# Nanobody design against a Spirosomataceae DUF1016 protein

A target phenylalanine, touched by all three CDR loops of the starting nanobody, marks this mostly helical site on the DUF1016 N-terminal domain-containing protein from Spirosomataceae. All structures and binding outcomes here are computed predictions, and none is measured in an assay.

Target sequence: MHLTSNQYPQILAELKVTIRQSRLKASLSANAQMLTLYWQIGKTIVEQQEAASWGARIIDPLASDLRKEFPNMQGLSPKNLKYMRQFATAYPDREFVQAALAQITWYHHHLGSFYSSS

Starting nanobody (VHH, 122 residues): QVQLVESGGGVVQAGGSLRLSCAASGSPLILNMVAWYRQAPGNVRRLVAAIQILNVGTNYEDSVRGRFTISRDNAENTVSLQMNSLKPEDTAIYYCNVLELVPKGYTLEESWGQGTQVTVSS

Predicted starting complex, target first:
């Protein structure tokens, strides 16, 4: 393969941009399993509180117990457990959540540059 | 419908810092994916940084990693982009972008701010 010398810097610049953007988009897709886990935790809290199995003040001891078992895991603060509950309350259907997370990944692979014209 | 207002742009010397802010109304941003895009003159709008639903992760384009930090303030319902060690190539209009999950129709709804200019002089 041969490139003219006056085209090489432009082609190289375009490749650099493409590589950087592709790596960024790939990193966005890596979070789907963790978000699904956060949804599952939130759903459990919602279901147990609706069934009156857990009281309104369960979040603090739950966070403490989870952090004791998983001390290296980020995101198990009381505040984050409340956000997980809020998320599962807003989106109670597992199949919708899975489909929506796939669409977020697809959006960044395919649609981000579409909105760049001004 | 989420309404977005960016602020914090301006003119700064190379090596300086700016903090962009995106304030939202109409939806709690913790339930949304929020991103900053930028558009340099003559170029397409490109993703710079993102913060995921429930703060499960943050993501950065390679050229800004280590210099830019995206963060969320849930009490103020804002997302910020702290930009340090700015370079002339960071000069662009910066746009806040929100993707909201819509159960009806199993779709995403996208909202954009109007953009804020960042100019980095040497």
């Amino acid at each position: 393969m041969h490139l003219t010398s006056n085209q090489y810097p432009q082609i190289l610049a375009e490749l650099k941009v493409t590589i950087r953007q592709s790596r960024l988009k790939a990193s966005l897709s890596a979070n789907a399993q963790m978000l699904t886990l956060y949804w599952q935790i939130g759903k459990t809290i919602v279901e147990q509180q609706e069934a009156a199995s857990w009281g309104a003040r369960i979040i603090d001891p739950l966070a403490s117990d989870l952090r004791k078992e998983f001390p290296n895991m980020q995101g198990l603060s009381p505040k984050n457990l409340k956000y997980m509950r809020q998320f599962a309350t807003a989106y109670p259907d597992r199949e919708f959540v899975q489909a929506a997370l796939a669409q977020i990944t697809w959006y960044h692979h395919h649609l981000g540059s579409f909105y760049s014209s001004s | 419908q989420v309404q977005l207002v960016e602020s914090g742009g301006g003119v700064v010397q190379a090596g300086g810092s700016l903090r962009l802010s995106c304030a939202a109304s109409g939806s709690p941003l913790i339930l949304n994916m929020v991103a900053w895009y930028r558009q340099a003159p003559g170029n397409v709008r490109r993703l710079v940084a993102a913060i995921q639903i429930l703060n499960v992760g943050t993501n950065y384009e390679d050229s800004v990693r280590g210099r830019f930090t995206i963060s969320r303030d849930n009490a103020e319902n804002t997302v910020s982009l702290q930009m340090n060690s700015l370079k002339p190539e960071d000069t662009a209009i910066y746009y806040c972008n929100v993707l909201e999950l819509v159960p009806k129709g199993y779709t995403l709804e996208e909202s954009w701010g109007q953009g804020t200019q960042v100019t980095v002089s040497s």

Numbering is sequential along each chain and follows no antibody scheme. The phenylalanine is target Phe87. Mutations are always in the binder, and each trial is built on and compared with the reference, the best design up to that point.

Trial 1. In the I53A, L54Y, L101F, L108P variant, predicted recognition of the target is far poorer than in the starting design. The model cannot place this binder with confidence. Binder Ile53, Leu54 and Leu101 all originally rest on target Phe87, and binder Leu108 on target Gln103 and Ile104, so reshaping them together probably disrupts much of the nonpolar fit.

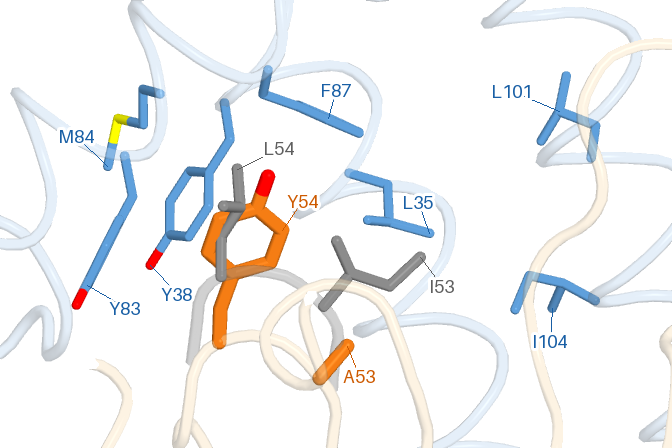
L54Y and I53A near target Leu35, Tyr38 and Phe87, with old side chains gray, new ones orange and target residues blue. These views use one predicted model apiece and draw its polar contacts as dashes; only those that persist from model to model count as bonds in the text.

Trial 2. When L31I, Q52Y, L54Y and G57N are introduced, the modelled complex is weaker. Binder Tyr52 and Asn57 add hydrogen bonds to target His108 and Asn31, respectively. However, binder Leu54 fills a pocket of target Leu35, Tyr38, Tyr83, Met84 and Phe87, and tyrosine keeps only the last. Binder Ile30 and Ile53 also lose packing, and the new polar contacts apparently do not compensate.

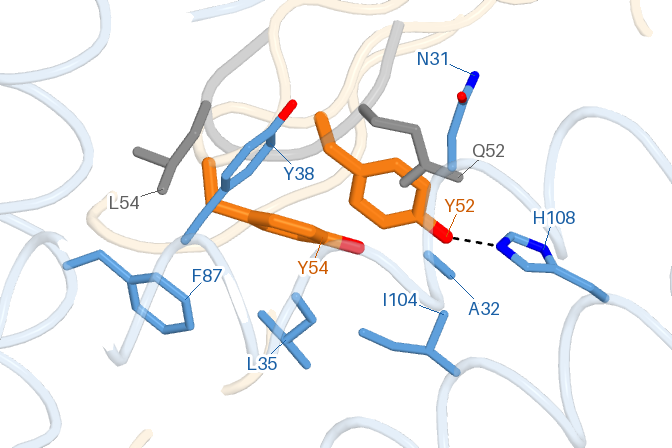
L54Y and Q52Y with target Leu35, Phe87 and His108.

Trial 3. Given L31T and L54I, the model expects essentially unaltered binding, and the reference stays. Binder Ile54 keeps leucine's pocket contacts and adds a backbone hydrogen bond to target Asn80, while binder Thr31 trades target Gln86 and Phe87 for Tyr91. The pocket seems to accept another aliphatic side chain of the same size.

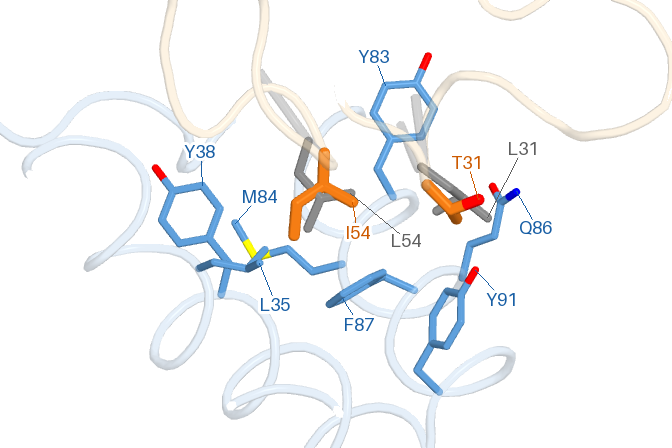
L54I and L31T with target Tyr38, Phe87 and Tyr91.

Trial 4. The binder bearing P28D and L99F is predicted to outperform the reference. Binder Asp28 hydrogen-bonds to target Gln86, which proline only grazes. Binder Phe99 spreads across target Ile104, Tyr107 and His108, where leucine reaches only Tyr107. Either the new acceptor or the broader ring could be responsible, and both are carried forward.

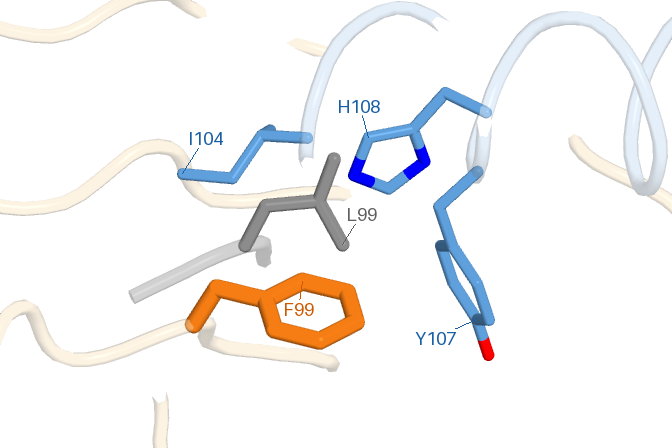
L99F with target Ile104, Tyr107 and His108.

Trial 5. In the M33N, A35T, L54Y, V102I variant, computed recognition is far poorer than in the reference, with no reliable placement. Binder Ala35 and Val102 have little contact to lose. Likelier causes are the larger, more polar tyrosine at the pocket and the removal of binder Met33 from target Ile104 and His108.

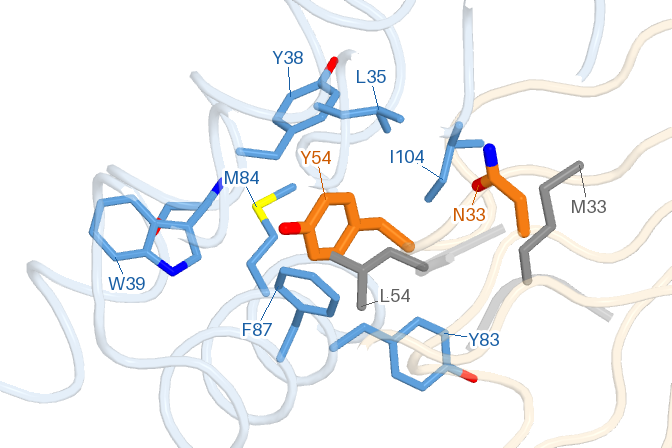
L54Y and M33N with target Tyr38, Phe87 and Ile104.

Trial 6. When M33P and I53P are introduced, the predicted complex is weaker. Binder Pro33 keeps target Ile104 but loses His108, and binder Pro53 keeps target Leu35 but loses Phe87. Binder Tyr37 also gives up a hydrogen bond to target His108. Proline's short reach and constrained backbone may both contribute.

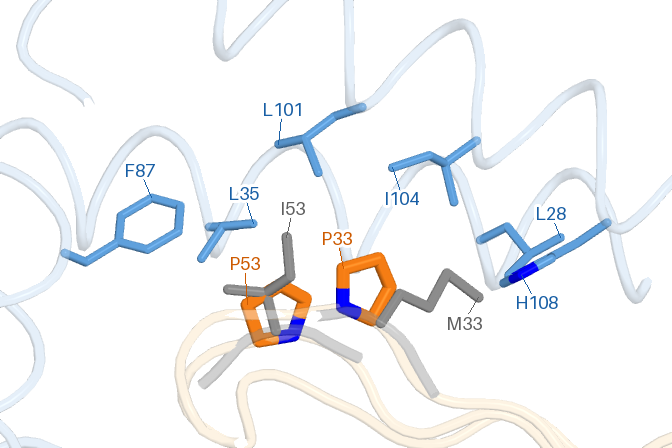
I53P and M33P with target Leu35, Phe87, Ile104 and His108.

Trial 7. Given D28I and V56R, the model expects greatly diminished binding and finds no convincing arrangement. Isoleucine's side chain cannot hydrogen-bond to target Gln86. Arginine brings length and charge to where binder Val56 nestles against target Asn31, Leu35 and Tyr38, a plausible mismatch.

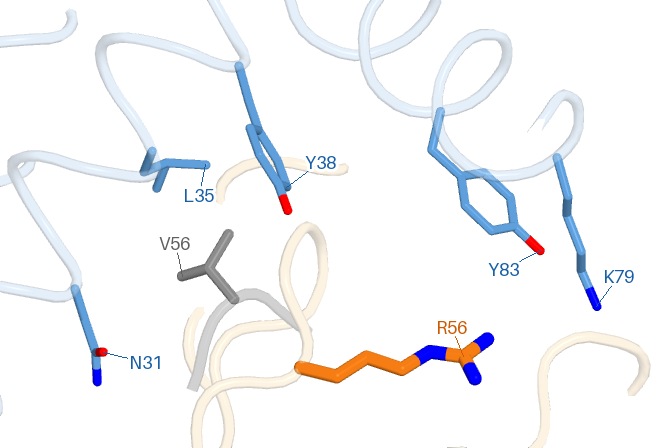
V56R, laid onto the earlier design's pose, with target Asn31, Leu35 and Tyr38.

Trial 8. The binder bearing D28P, F99L and E100Q is predicted to underperform the reference. The hydrogen bond to target Gln86 disappears, and binder Leu99 retreats to target Tyr107 alone. Binder position 100 makes no lasting contact in either form, so undoing trial 4 is the likeliest cause.

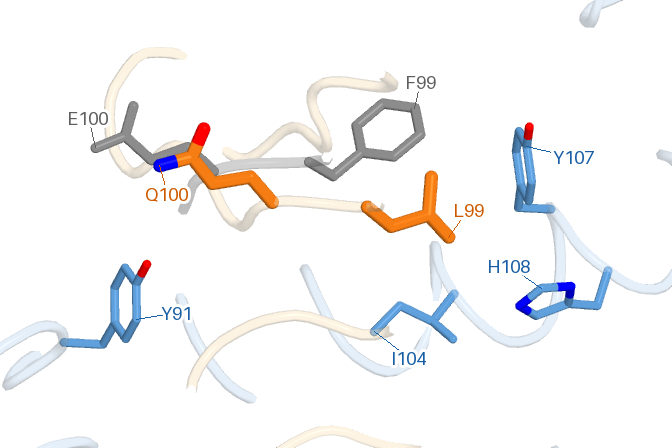
F99L and E100Q with target Ile104, Tyr107 and His108.

Trial 9. In the M33A, F99L, Y106R variant, predicted recognition is improved over the reference. Binder Arg106 replaces a hydrogen bond to target Asp93 with a salt bridge and still lies against target Phe96. Binder Ala33 keeps only target Ile104, but binder Leu99 now covers target Ile104, Tyr107 and His108, so that packing does not require a ring. The charge pair may help, as may the room left by methionine. All three mutations are carried forward.

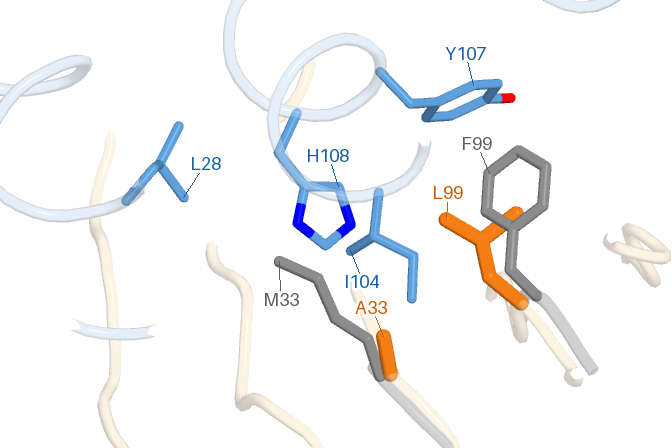
F99L and M33A with target Ile104, Tyr107 and His108.

Trial 10. When L54F, G57P, N59R and L99A are introduced, the modelled complex is much weaker. Binder Phe54 still reaches the pocket, but Arg59 loses asparagine's hydrogen bonds to target Ser27 and Asn31, and binder Ala99 holds only target Tyr107. The nanobody shifts, and its Asp28 parts from target Gln86, suggesting damage spread across the interface.

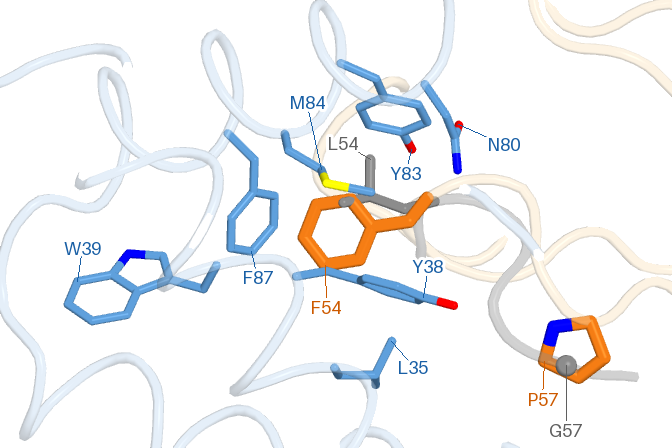
L54F and G57P with target Tyr38, Asn80, Tyr83 and Phe87.

Trial 11. Given A33H, N55D, L101P and G105S, the model expects improved binding. Binder His33 stays on target Ile104 and adds a hydrogen bond to target His108. Binder Pro101 preserves the backbone hydrogen bond to target Tyr91 and packing with Tyr91, Phe96 and Ala100, perhaps while stiffening CDR3. Binder Asp55 and Ser105 make no persistent contact. No single mutation can be credited, and all four enter the reference.

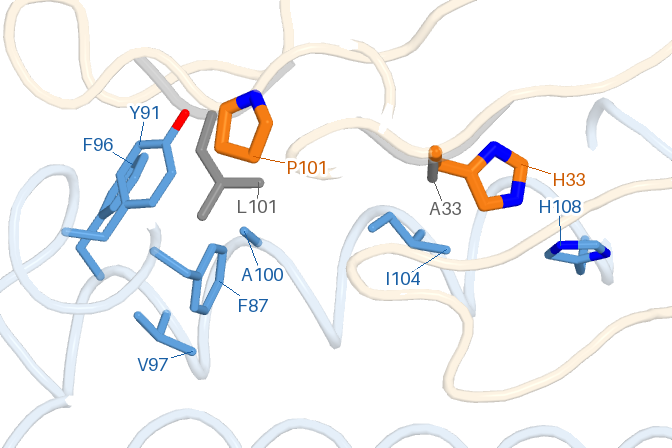
L101P and A33H with target Tyr91, Phe96, Ile104 and His108.

Trial 12. The binder bearing I30V, L54V, L99F and P101K is predicted to fall far below the reference. The shorter binder Val54 misses target Tyr83, and binder Lys101 loses target Ala100 and the backbone bond to Tyr91. Binder Phe99 gains packing, but the nanobody moves and its bond to target Gln86 breaks. Those losses appear to dominate.

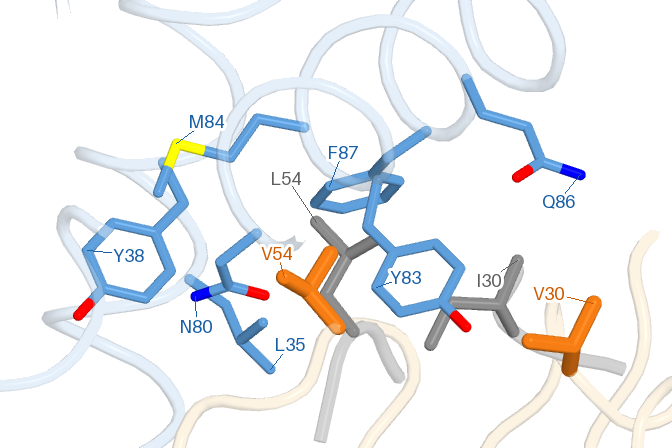
L54V and I30V with target Leu35, Tyr83 and Phe87.

Trial 13. In the D28T, V56L variant, computed recognition is far poorer than in the reference. Binder Thr28 no longer engages target Gln86, while binder Leu56 meets target Asn31, Met34, Leu35 and Tyr38 just as valine does. The lost hydrogen bond is a likely cost, though leucine's bulk may also matter, since framework contacts with target Gly112 and Tyr115 vanish.

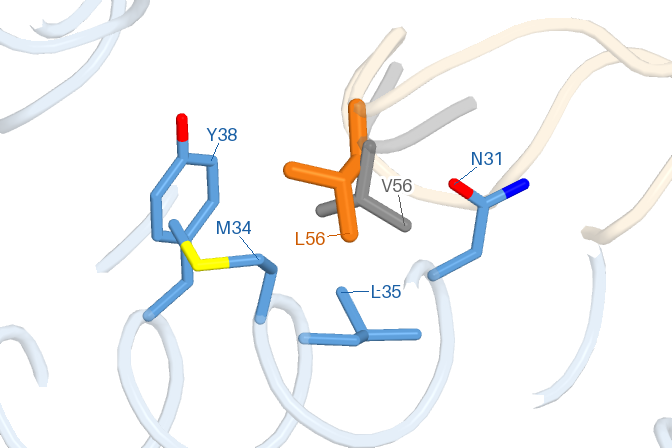
V56L with target Asn31, Met34, Leu35 and Tyr38.

Trial 14. When V56F, R106W, T107L and L108M are introduced, the predicted complex is much weaker. Binder Arg106 only skims target Asp93 in this reference, and binder Trp106 and Met108 add backbone bonds to target Gln103. Binder Phe56 keeps valine's partners, but binder Leu54 loses target Leu35, and binder Gln52 its hydrogen bond to target His108. The ring may be displacing CDR2.

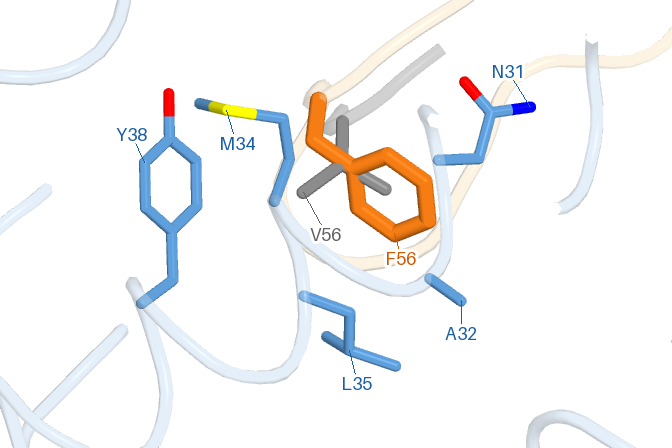
V56F beside target Asn31, Met34, Leu35 and Tyr38.

Trial 15. Given V56I, G57L and N59Q, the model expects sharply diminished binding. Contact with target Asn31 passes from binder position 56 to Leu57. Binder Gln59 keeps the bond to target Ser27 but leaves His108 for Leu24 and Leu28, and binder Gln52 loses its bond to target His108. All three side chains grow, which may crowd the loop.

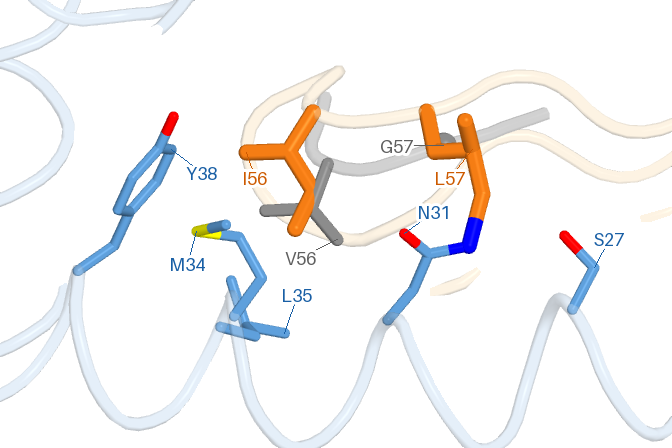
V56I and G57L with target Ser27, Asn31 and Met34.

Trial 16. The binder bearing I30T, L31I, V56L and T58S underperforms the reference by a wide predicted margin. CDR1 keeps its partners, but binder Leu56 loses target Asn31. The framework gains contacts with target Val17, Gln21 and Leu24, while the salt bridge from binder Asp62 to target Arg20 breaks. These mixed changes do not readily explain so large a drop.

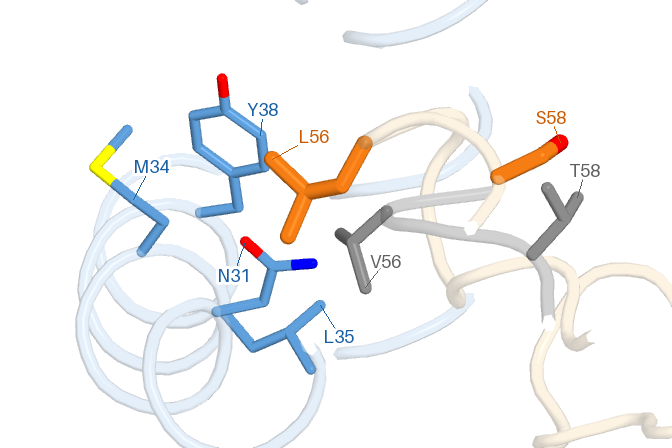
V56L and T58S with target Asn31, Met34, Leu35 and Tyr38.

Trial 17. In the I30M, I53Y, P101V variant, modelled recognition is far poorer than in the reference. Each new residue keeps the old contacts, and binder Tyr53 also reaches target Ile104. The cost may be indirect, because binder Asp28 and Gln52 lose their respective hydrogen bonds to target Gln86 and His108.

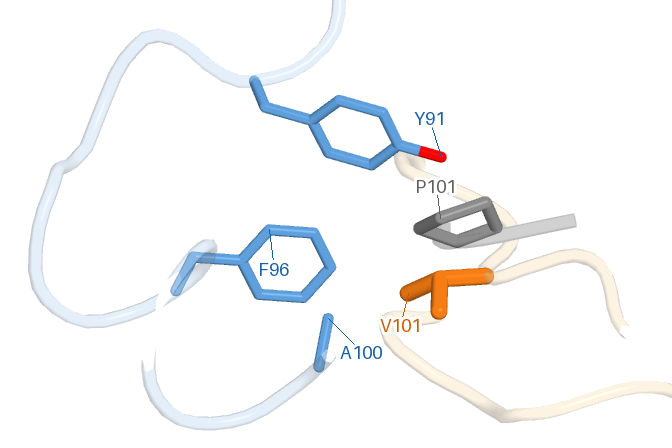
P101V with target Tyr91, Phe96 and Ala100.

Trial 18. When L54F and V56F are introduced, the computed complex is much weaker. The rings retain most of the old contacts, yet binder Gln52 loses target Asn31 and His108, and binder Ile53 loses target Leu35. The surface probably cannot accommodate both rings without unseating their CDR2 neighbours.

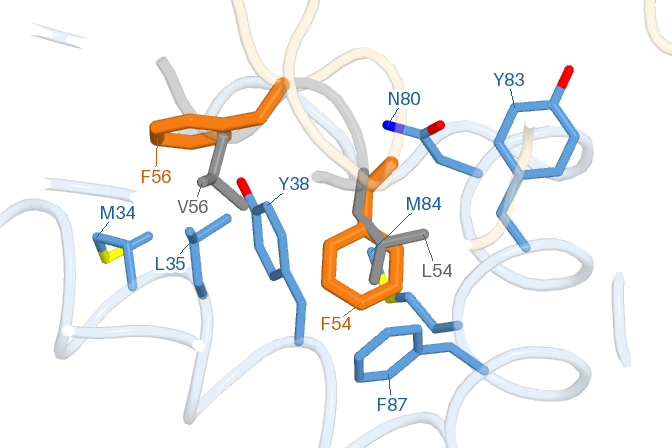
L54F and V56F with target Met34, Leu35, Tyr38 and Phe87.

Trial 19. Given V56M, P101E, R106N and L108R, the model expects greatly diminished binding and settles on no trustworthy complex. Charged residues replace binder Pro101 and Leu108, which cover a largely nonpolar stretch including target Phe96, Ala100 and Ile104. Burying those charges is likely costly, and methionine also lengthens binder position 56.

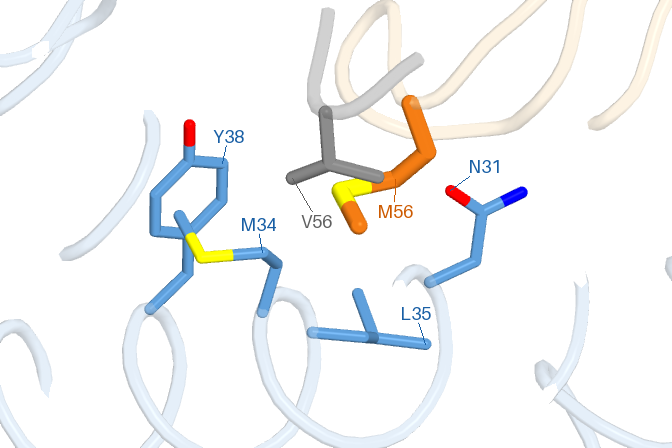
V56M with target Asn31, Met34, Leu35 and Tyr38.

The best design overall comes from trial 11 and differs from the start by P28D, M33H, N55D, L101P, G105S and Y106R. It is predicted to bind far better than the starting nanobody, with a confidently modelled interface.

Final sequence: QVQLVESGGGVVQAGGSLRLSCAASGSDLILNHVAWYRQAPGNVRRLVAAIQILDVGTNYEDSVRGRFTISRDNAENTVSLQMNSLKPEDTAIYYCNVLEPVPKSRTLEESWGQGTQVTVSS

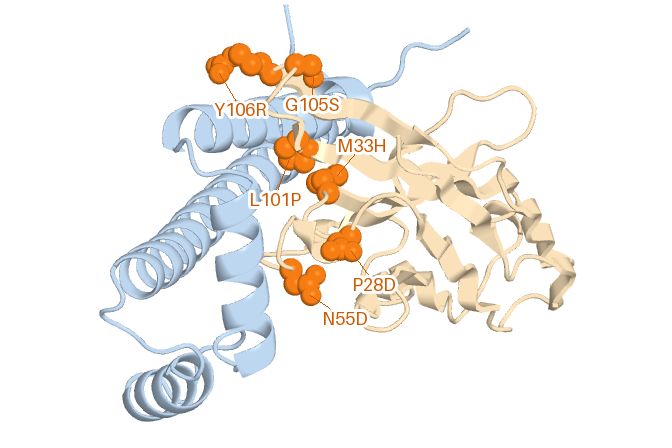
The whole final complex, with the target pale blue, the binder pale orange and side chains that differ from the start as orange spheres.

The predictions favor an aliphatic core in CDR2. Binder Ile53 lies on target Leu35 and Phe87, binder Leu54 fills the adjoining pocket, where isoleucine also appears tolerated, and binder Val56 covers target Asn31, Met34, Leu35 and Tyr38. Binder Ile30 and Leu31 extend this patch over target Tyr83, Gln86 and Phe87. In CDR3, the favored design uses nonpolar Leu99, Pro101, Pro103 and Leu108 against the target surface running from Tyr91 to Tyr107.

Around that core, the predictions favor hydrogen-bonding side chains: binder Asp28 for target Gln86, binder His33 and Gln52 for target His108, and binder Asn59 for target Ser27. They disfavor binders with an aromatic residue or valine at 54, anything larger than valine at 56, a charge at 101 or 108, or a replacement for Asp28 or Ile53. These preferences are inferred from mutations made in combination. Several disfavored variants keep their local contacts while losing others nearby, so a larger side chain is best judged across the whole interface.